# A nanobody against acyl carrier protein

The target was acyl carrier protein from a Betaproteobacteria bacterium.

Target sequence: MRIDADLPDLAVYDEIITIFVERLNVTVPSLDADLLASGVLDSLALVELLVQLEGRYGIQIALETLDFDDFRSVAAIAAFIARERANGAKVQPLQ

Starting nanobody, numbered sequentially along the chain: DVQLQASGGGSVQAGGSLRLSCVASQNLEGIYLMGWYRQVPGSQRERVALIIGGGVSYAGSVEGRFTISRDNAKNSIYLQMNNLKPEDSAVYYCRAYFRNLYWGQGTQVTVSS

Predicted structure:
Amino acid sequence: MRIDADLPDLAVYDEIITIFVERLNVTVPSLDADLLASGVLDSLALVELLVQLEGRYGIQIALETLDFDDFRSVAAIAAFIARERANGAKVQPLQ
Amino acid sequence: DVQLQASGGGSVQAGGSLRLSCVASQNLEGIYLMGWYRQVPGSQRERVALIIGGGVSYAGSVEGRFTISRDNAKNSIYLQMNNLKPEDSAVYYCRAYFRNLYWGQGTQVTVSS
Repeated sequence: MRIDADLPDLAVYDEIITIFVERLNVTVPSLDADLLASGVLDSLALVELLVQLEGRYGIQIALETLDFDDFRSVAAIAAFIARERANGAKVQPLQ
Repeated sequence: DVQLQASGGGSVQAGGSLRLSCVASQNLEGIYLMGWYRQVPGSQRERVALIIGGGVSYAGSVEGRFTISRDNAKNSIYLQMNNLKPEDSAVYYCRAYFRNLYWGQGTQVTVSS
């Protein structure tokens, strides 16, 4: 099955896993592993993850409006990044 | 620990072909992330080809010319490189995720015009 035909660029998966392993020092056993229920992605890890994603992909993530289900798994995070990258250029800075 | 042994590099003329091989010291069954990277001195390693889950992805500069594959029976990951160009010259590294991220040692590819 080719993931990139129906899903985000596979490079994004590798980049996310690299952040988890190298910056957060955590093991990710599968793309669908529940990162929230397992406690792997606690509040400090989540903040660090958001900083890394914003810097890597040029997106802005508002913590107060964050949908935590978008961060439940590596697959969910990849899909979230794909959505934000597709829509990021349409957000106009009004103030 | 996991060891990744990369080989198959060498010198070829532009338009030529090479096949890189990477043999893992552990079974590839169930491994969902593996791939090939390359590095030119003074630059960061760049992704060339990636297997993740059941899908494959290539850098735009190599798409249509390079093919990544795996052979679980031989614990091996391959990179078939066709129509090589001088800009493909680099040290090539294999990478795989066995609960931790592992890199193979590099194998040099040199393409002369």

All structures and outcomes described here were predicted by computation, and none was tested in an experiment.

## CDR2 and CDR3

We began with a substitution in the binder's CDR2, glycine 54 to aspartate, where the glycine had no lasting contact with the target. The variant ranked higher and became the parent sequence, the design on which further substitutions were made. Asp54 made no lasting contact either, so the contacts did not explain the gain.

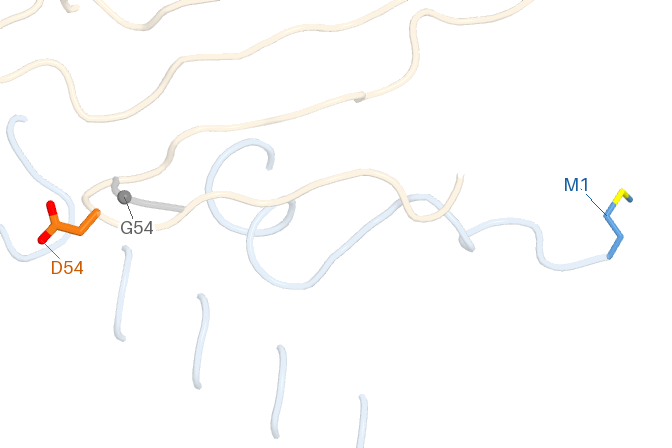
Glycine 54 to aspartate with target Met1, showing the old residue in gray, the new in orange and the target in blue. In every panel, a dashed line is a polar contact in that particular model; only those that persist from model to model count as bonds in the text.

The second step changed glycine 55 to arginine and arginine 99 to glycine. Gly55 had grazed target Leu10, while Arg99, in CDR3, had rested against target Thr27. This pair ranked higher and was carried forward. Arg55 lay against target Leu7 and Leu10, and the backbone of Gly99 hydrogen-bonded to Thr27. Arginine's long hydrocarbon stem may have helped cover the leucines, though neither substitution was tried alone.

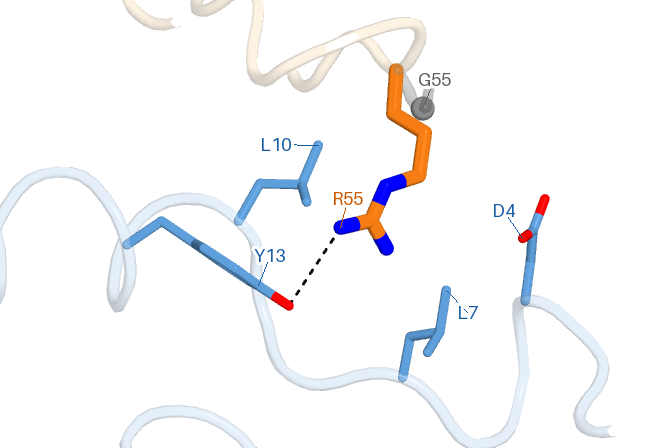
Glycine 55 to arginine, with target Asp4, Leu7, Leu10 and Tyr13.

Next came tyrosine 97 to phenylalanine. This CDR3 tyrosine had touched target Ile17, Val21 and Val28 and hydrogen-bonded to the Val28 backbone. The variant ranked far lower than the parent sequence and was dropped. It could not be placed reliably on the target, suggesting that the missing hydroxyl had helped anchor this version of the binder.

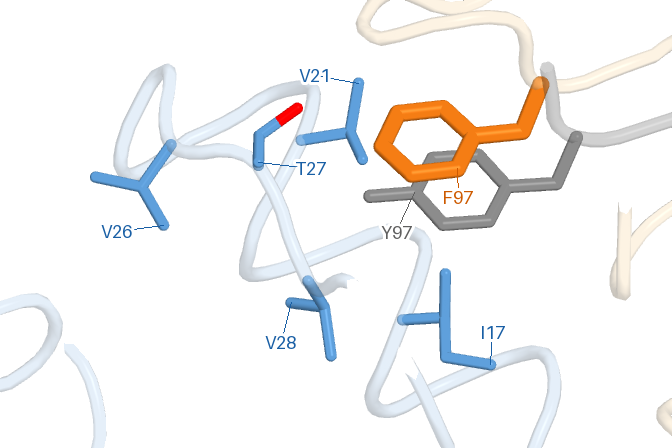
Tyrosine 97 to phenylalanine, with target Ile17, Val21 and Val28.

The fourth step combined isoleucine 52 to arginine with the same tyrosine 97 to phenylalanine. Ile52, in CDR2, had contacted target Leu10 and Tyr13. Together they ranked higher, giving a new parent sequence. Arg52 met target Leu10 and Leu31, and Phe97 met Ile17, Val28 and Leu31. Binder Arg55 and Ser57 gained hydrogen bonds to the target's Pro8 backbone and Asp9, respectively, while binder Tyr32 lost much of its contact. Arg52 apparently shifted the interface toward an arrangement that could do without the hydroxyl.

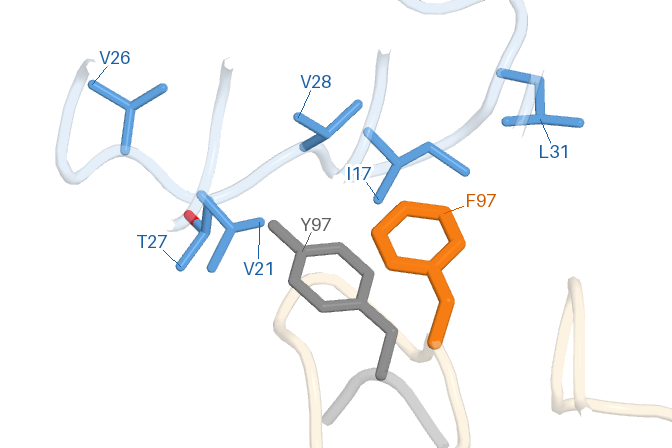
Tyrosine 97 to phenylalanine, with target Ile17, Val21, Val28 and Leu31.

## Around the target's Leu10 and Val21

We then saw arginine 52 to tyrosine with leucine 101 to asparagine. Arg52 had spanned target Leu10 and Leu31, and Leu101, in CDR3, had covered Ile17, Thr18 and Val21 on the target's helix. The result ranked far lower and was discarded. No dependable complex emerged. A polar amide probably suited that largely hydrophobic patch poorly, although the tyrosine could also have been responsible.

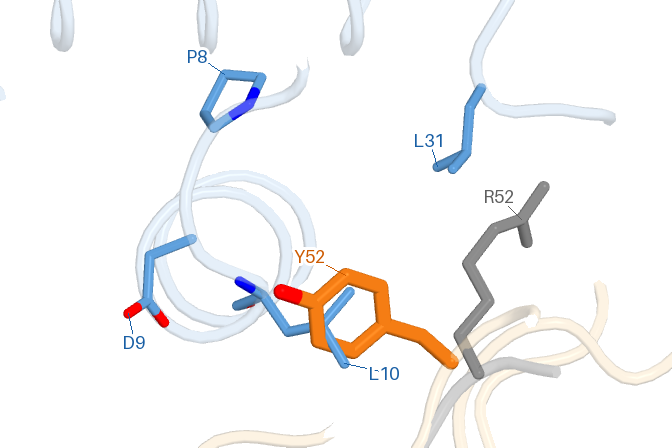
Arginine 52 to tyrosine, overlaid on the parent's pose, with target Leu10 and Leu31.

The sixth step took serine 57 to methionine and leucine 101 to histidine. Ser57 had hydrogen-bonded to target Asp9, and Leu101 had covered the same helical patch. Ranking far lower, the pair was set aside. Its position on the target was uncertain. Losing the serine hydroxyl, putting a polar ring against hydrophobic residues, or both might have been the cause.

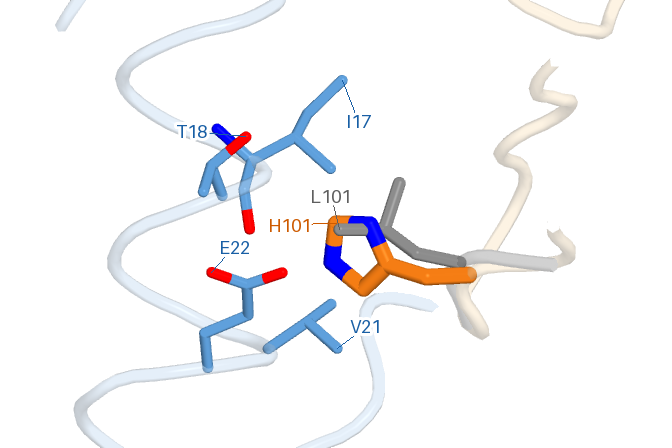
Leucine 101 to histidine, overlaid on the parent's pose, with target Ile17, Thr18 and Val21.

Glycine 30 to aspartate came with leucine 101 to isoleucine. Gly30, in CDR1, had made no persistent contact, whereas Leu101 had touched target Ile17, Thr18 and Val21. This design ranked higher and took over as the parent sequence. Asp30 stayed unengaged, and Ile101 kept Ile17 and Val21 but let go of Thr18. Isoleucine preserved the hydrophobic character that asparagine and histidine had lacked, but the contacts did not reveal which substitution brought the gain.

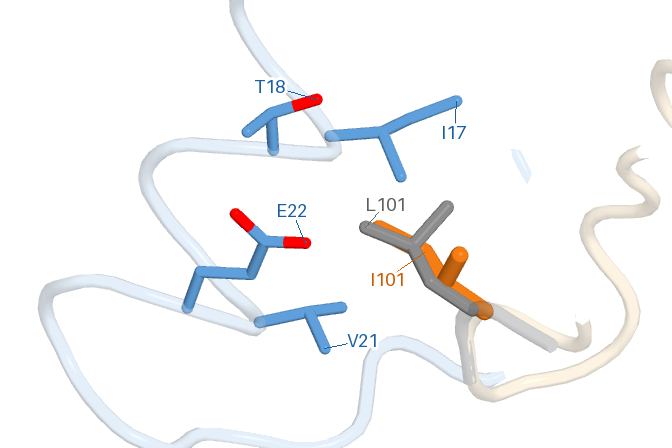
Leucine 101 to isoleucine, with target Ile17, Thr18, Val21 and Glu22.

## Around the target's Asp14

The eighth step changed tyrosine 32 to threonine and leucine 50 to tryptophan. Tyr32, in CDR1, had leaned on target Ser30, and Leu50, in CDR2, on Leu10, Ala11 and Asp14. The variant ranked far lower and was not kept. Trp50 retained those neighbors and added a hydrogen bond to Asp14, but Thr32 lost touch with the target, and binder Arg47 lost Ala11. The lost aromatic contact or tryptophan's bulk may have outweighed the extra bond.

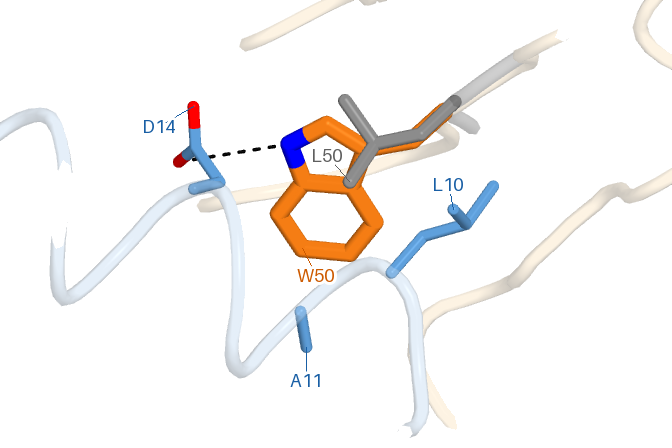
Leucine 50 to tryptophan, with target Leu10, Ala11 and Asp14.

Leucine 33 to asparagine followed, along with arginine 52 to glycine. Leu33, in CDR1, had sat against target Leu10, Tyr13 and Asp14, and Arg52 against Leu10 and Leu31. The combination ranked lower, leaving the parent sequence in place. Both new residues only brushed the target, and binder Phe97 lost Leu31. Less hydrophobic packing was the likely cost.

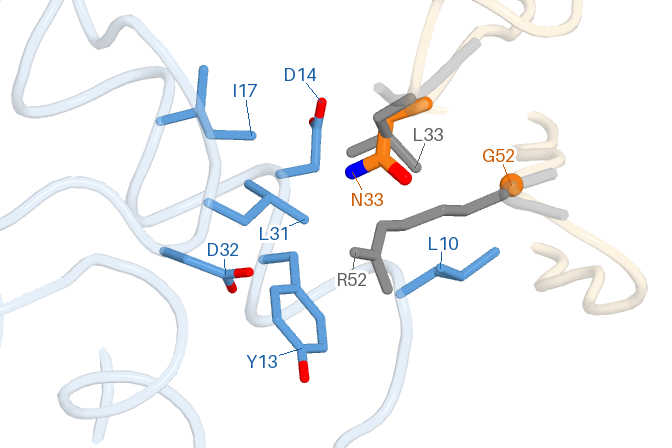
Leucine 33 to asparagine and arginine 52 to glycine, with target Leu10, Tyr13, Asp14 and Leu31.

The tenth step paired leucine 33 to phenylalanine with arginine 95 to serine. Leu33 had contacted target Leu10, Tyr13 and Asp14, while Arg95, in CDR3, had formed a salt bridge with Asp14 and a hydrogen bond with Thr18. This design ranked far lower and was dropped. It had no reliable placement. Removing the salt bridge was a plausible reason, with crowding by the phenyl ring another possibility.

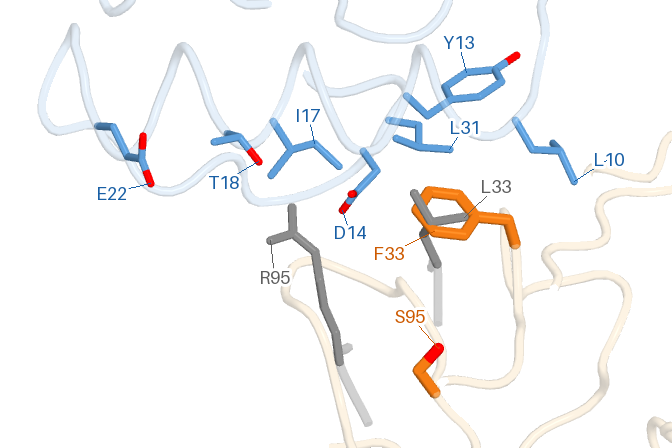
Leucine 33 to phenylalanine and arginine 95 to serine, with target Leu10, Tyr13, Asp14 and Thr18.

Then came leucine 50 to methionine and asparagine 100 to glycine. Leu50 had touched target Leu10, Ala11 and Asp14, and Asn100, in CDR3, had skimmed Val21 and Thr27. The pair ranked lower and went no further. Met50 missed Ala11, Gly100 made no lasting contact, and binder Gly99 lost a backbone hydrogen bond that the parent made with target Val28. Two consecutive glycines may have loosened the loop, though methionine could have contributed too.

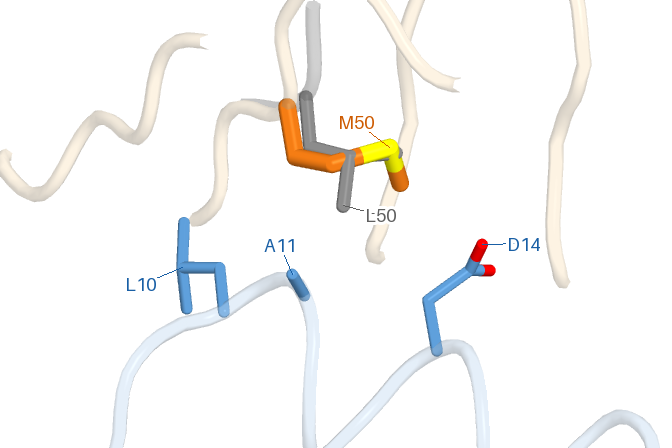
Leucine 50 to methionine, with target Leu10, Ala11 and Asp14.

## The target's helix and its flanking loops

The twelfth step took serine 57 to glutamate and phenylalanine 97 to tyrosine. Ser57 had bonded to target Asp9 and touched Leu10, while Phe97 had nestled among Ile17, Val28 and Leu31. The result ranked lower, and the parent sequence stayed. Tyr97 recovered its hydrogen bond to the Val28 backbone, and Glu57 bonded to the backbone of target Leu10 and Ala11. However, Glu57 also brought a negative charge close to Asp9, and that repulsion may have outweighed the added bonds.

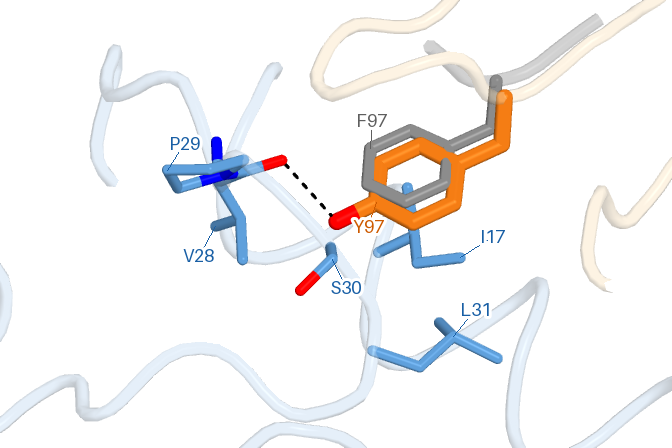
Phenylalanine 97 to tyrosine, with target Ile17, Val28 and Leu31.

Leucine 33 to proline was tried alone, replacing the side chain that met target Leu10, Tyr13 and Asp14. It ranked lower and was not retained. Pro33 only grazed target Ile17, while binder Leu50 lost Ala11 and binder Phe97 lost Leu31. Leucine seemed to fill this space and support its neighbors, although proline might also have distorted the backbone.

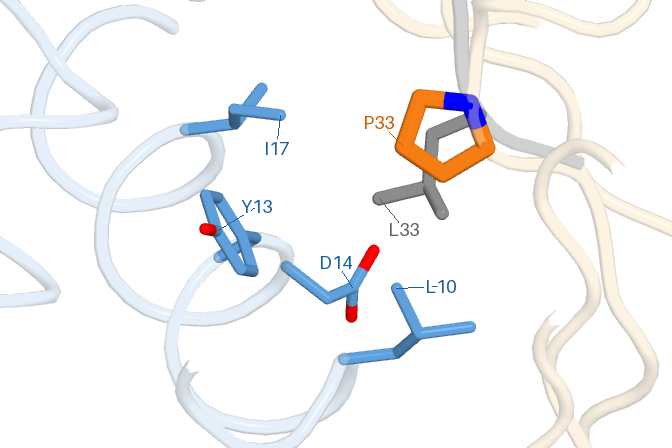
Leucine 33 to proline, with target Leu10, Tyr13, Asp14 and Ile17.

We next saw serine 57 to threonine with asparagine 100 to glutamate. Ser57 had engaged target Asp9 and Leu10, and Asn100 had lightly touched Val21 and Thr27. This variant ranked lower and was set aside. Thr57 kept the Asp9 hydrogen bond and added one to the Leu10 backbone, and Glu100 bonded to Thr27, but binder Phe97 lost target Leu31. New polar bonds, which compete with water, perhaps could not repay that hydrophobic contact.

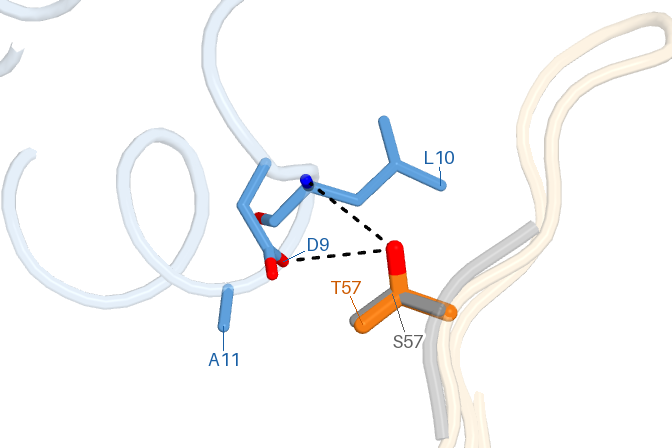
Serine 57 to threonine, with target Asp9, Leu10 and Ala11.

The fifteenth step was arginine 95 to serine by itself, at the residue that had paired with target Asp14 and Thr18. The design ranked far lower and was discarded. No trustworthy arrangement of the complex was found. This substitution was therefore damaging even without Phe33, probably because a short, neutral serine could replace neither arginine's reach nor its charge.

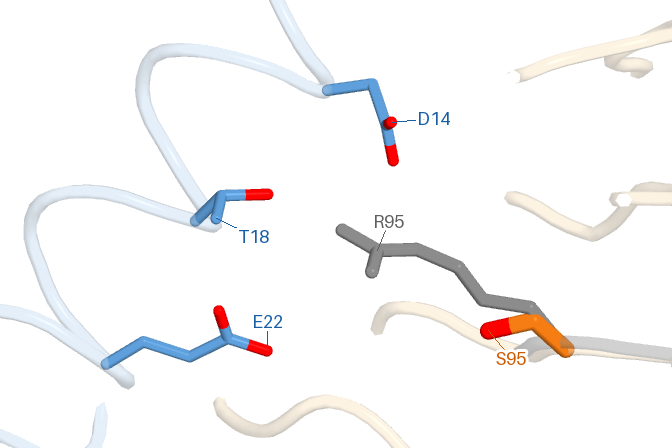
Arginine 95 to serine, overlaid on the parent's pose, with target Asp14, Thr18 and Glu22.

Asparagine 100 to phenylalanine changed a residue with only glancing contacts to target Val21 and Thr27. It ranked lower, so the parent sequence remained. Phe100 did settle against Val21, and the contacts offered no clear reason for the decline. Much of the ring may have remained exposed to water.

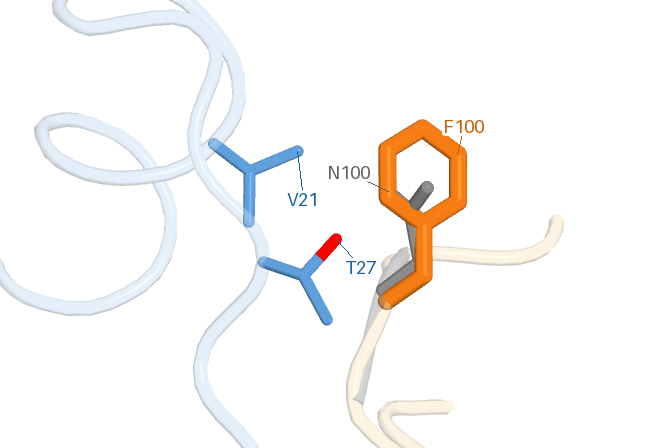
Asparagine 100 to phenylalanine, with target Val21 and Thr27.

The following step joined leucine 33 to arginine with asparagine 100 to phenylalanine. Leu33 had rested on target Leu10, Tyr13 and Asp14, and Asn100 had brushed Val21 and Thr27. The pair ranked far lower and was dropped. It could not be positioned with confidence. Since Phe100 alone had cost less, arginine probably fitted poorly into leucine's space, despite the nearby negative charge of Asp14.

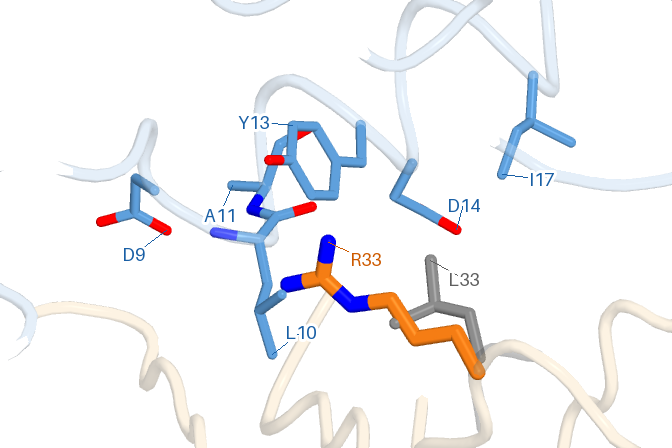
Leucine 33 to arginine, overlaid on the parent's pose, with target Leu10, Tyr13 and Asp14.

The eighteenth step changed arginine 55 to asparagine and arginine 95 to glutamate. Arg55 had covered target Leu7 and Leu10 and bonded to the Pro8 backbone, while Arg95 had held Asp14 and Thr18. This combination ranked far lower and was not kept. Asn55 retained only Leu10, and Glu95 put a negative charge beside Asp14. Turning a salt bridge into a repulsion likely hurt, and the lost CDR2 contacts may have added to the cost.

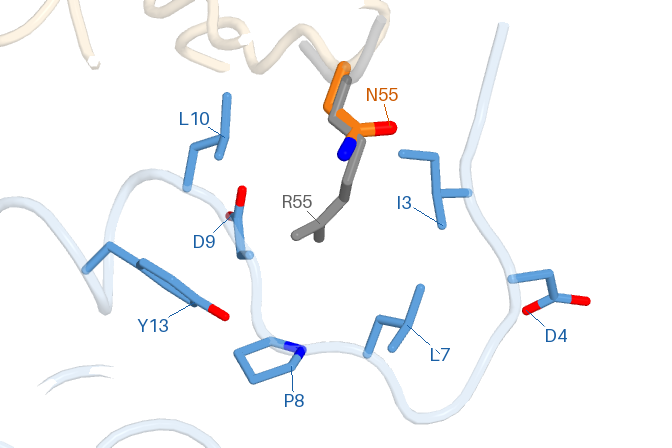
Arginine 55 to asparagine, with target Leu7, Pro8 and Leu10.

## The whole interface

The best design overall came from the seventh step: DVQLQASGGGSVQAGGSLRLSCVASQNLEDIYLMGWYRQVPGSQRERVALIRGDRVSYAGSVEGRFTISRDNAKNSIYLQMNNLKPEDSAVYYCRAFFGNIYWGQGTQVTVSS

It carried Asp30, Arg52, Asp54, Arg55, Phe97, Gly99 and Ile101. It ranked far higher than the starting nanobody, and its interface was predicted with moderate confidence.

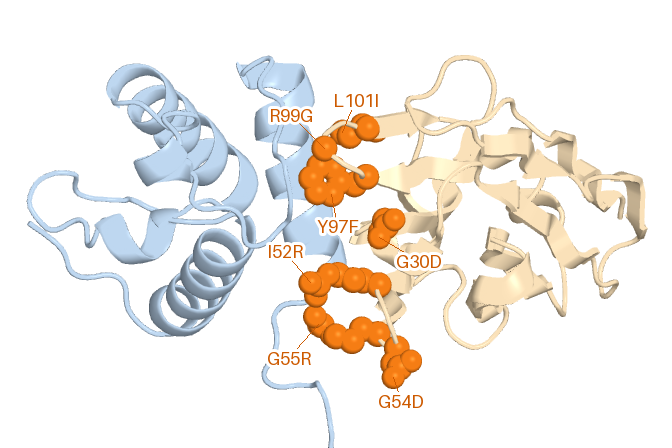
The final complex, with the target in pale blue, the binder in pale orange and side chains that differ from the start as orange spheres.

What did this target want from a binder? The predictions favored a long, positive side chain at binder position 95, where arginine met target Asp14 and Thr18. Two unchanged framework residues accompanied it: Tyr37 hydrogen-bonded to Asp14, and Arg47 formed salt bridges with target Asp14 and Glu15.

Around that charged center, the predictions favored hydrophobic packing, with binder leucines 33 and 50 against target Leu10, Ile101 against Ile17 and Val21, and Phe97 against Ile17, Val28 and Leu31. Phenylalanine there was favored only in the company of binder Arg52. At the flanking loops, the preferred design used the long Arg55 to reach target Leu7 and Pro8, the small, neutral Ser57 to bond with Asp9, and the Gly99 backbone to bond with Val28.

The predictions argued against removing binder Arg95, replacing Leu33 or putting phenylalanine at 100. Less directly, through paired substitutions, they disfavored polar residues at 101 and acidic residues facing target Asp9 or Asp14. Extra hydrogen bonds did not rescue designs that also lost packing or brought like charges together.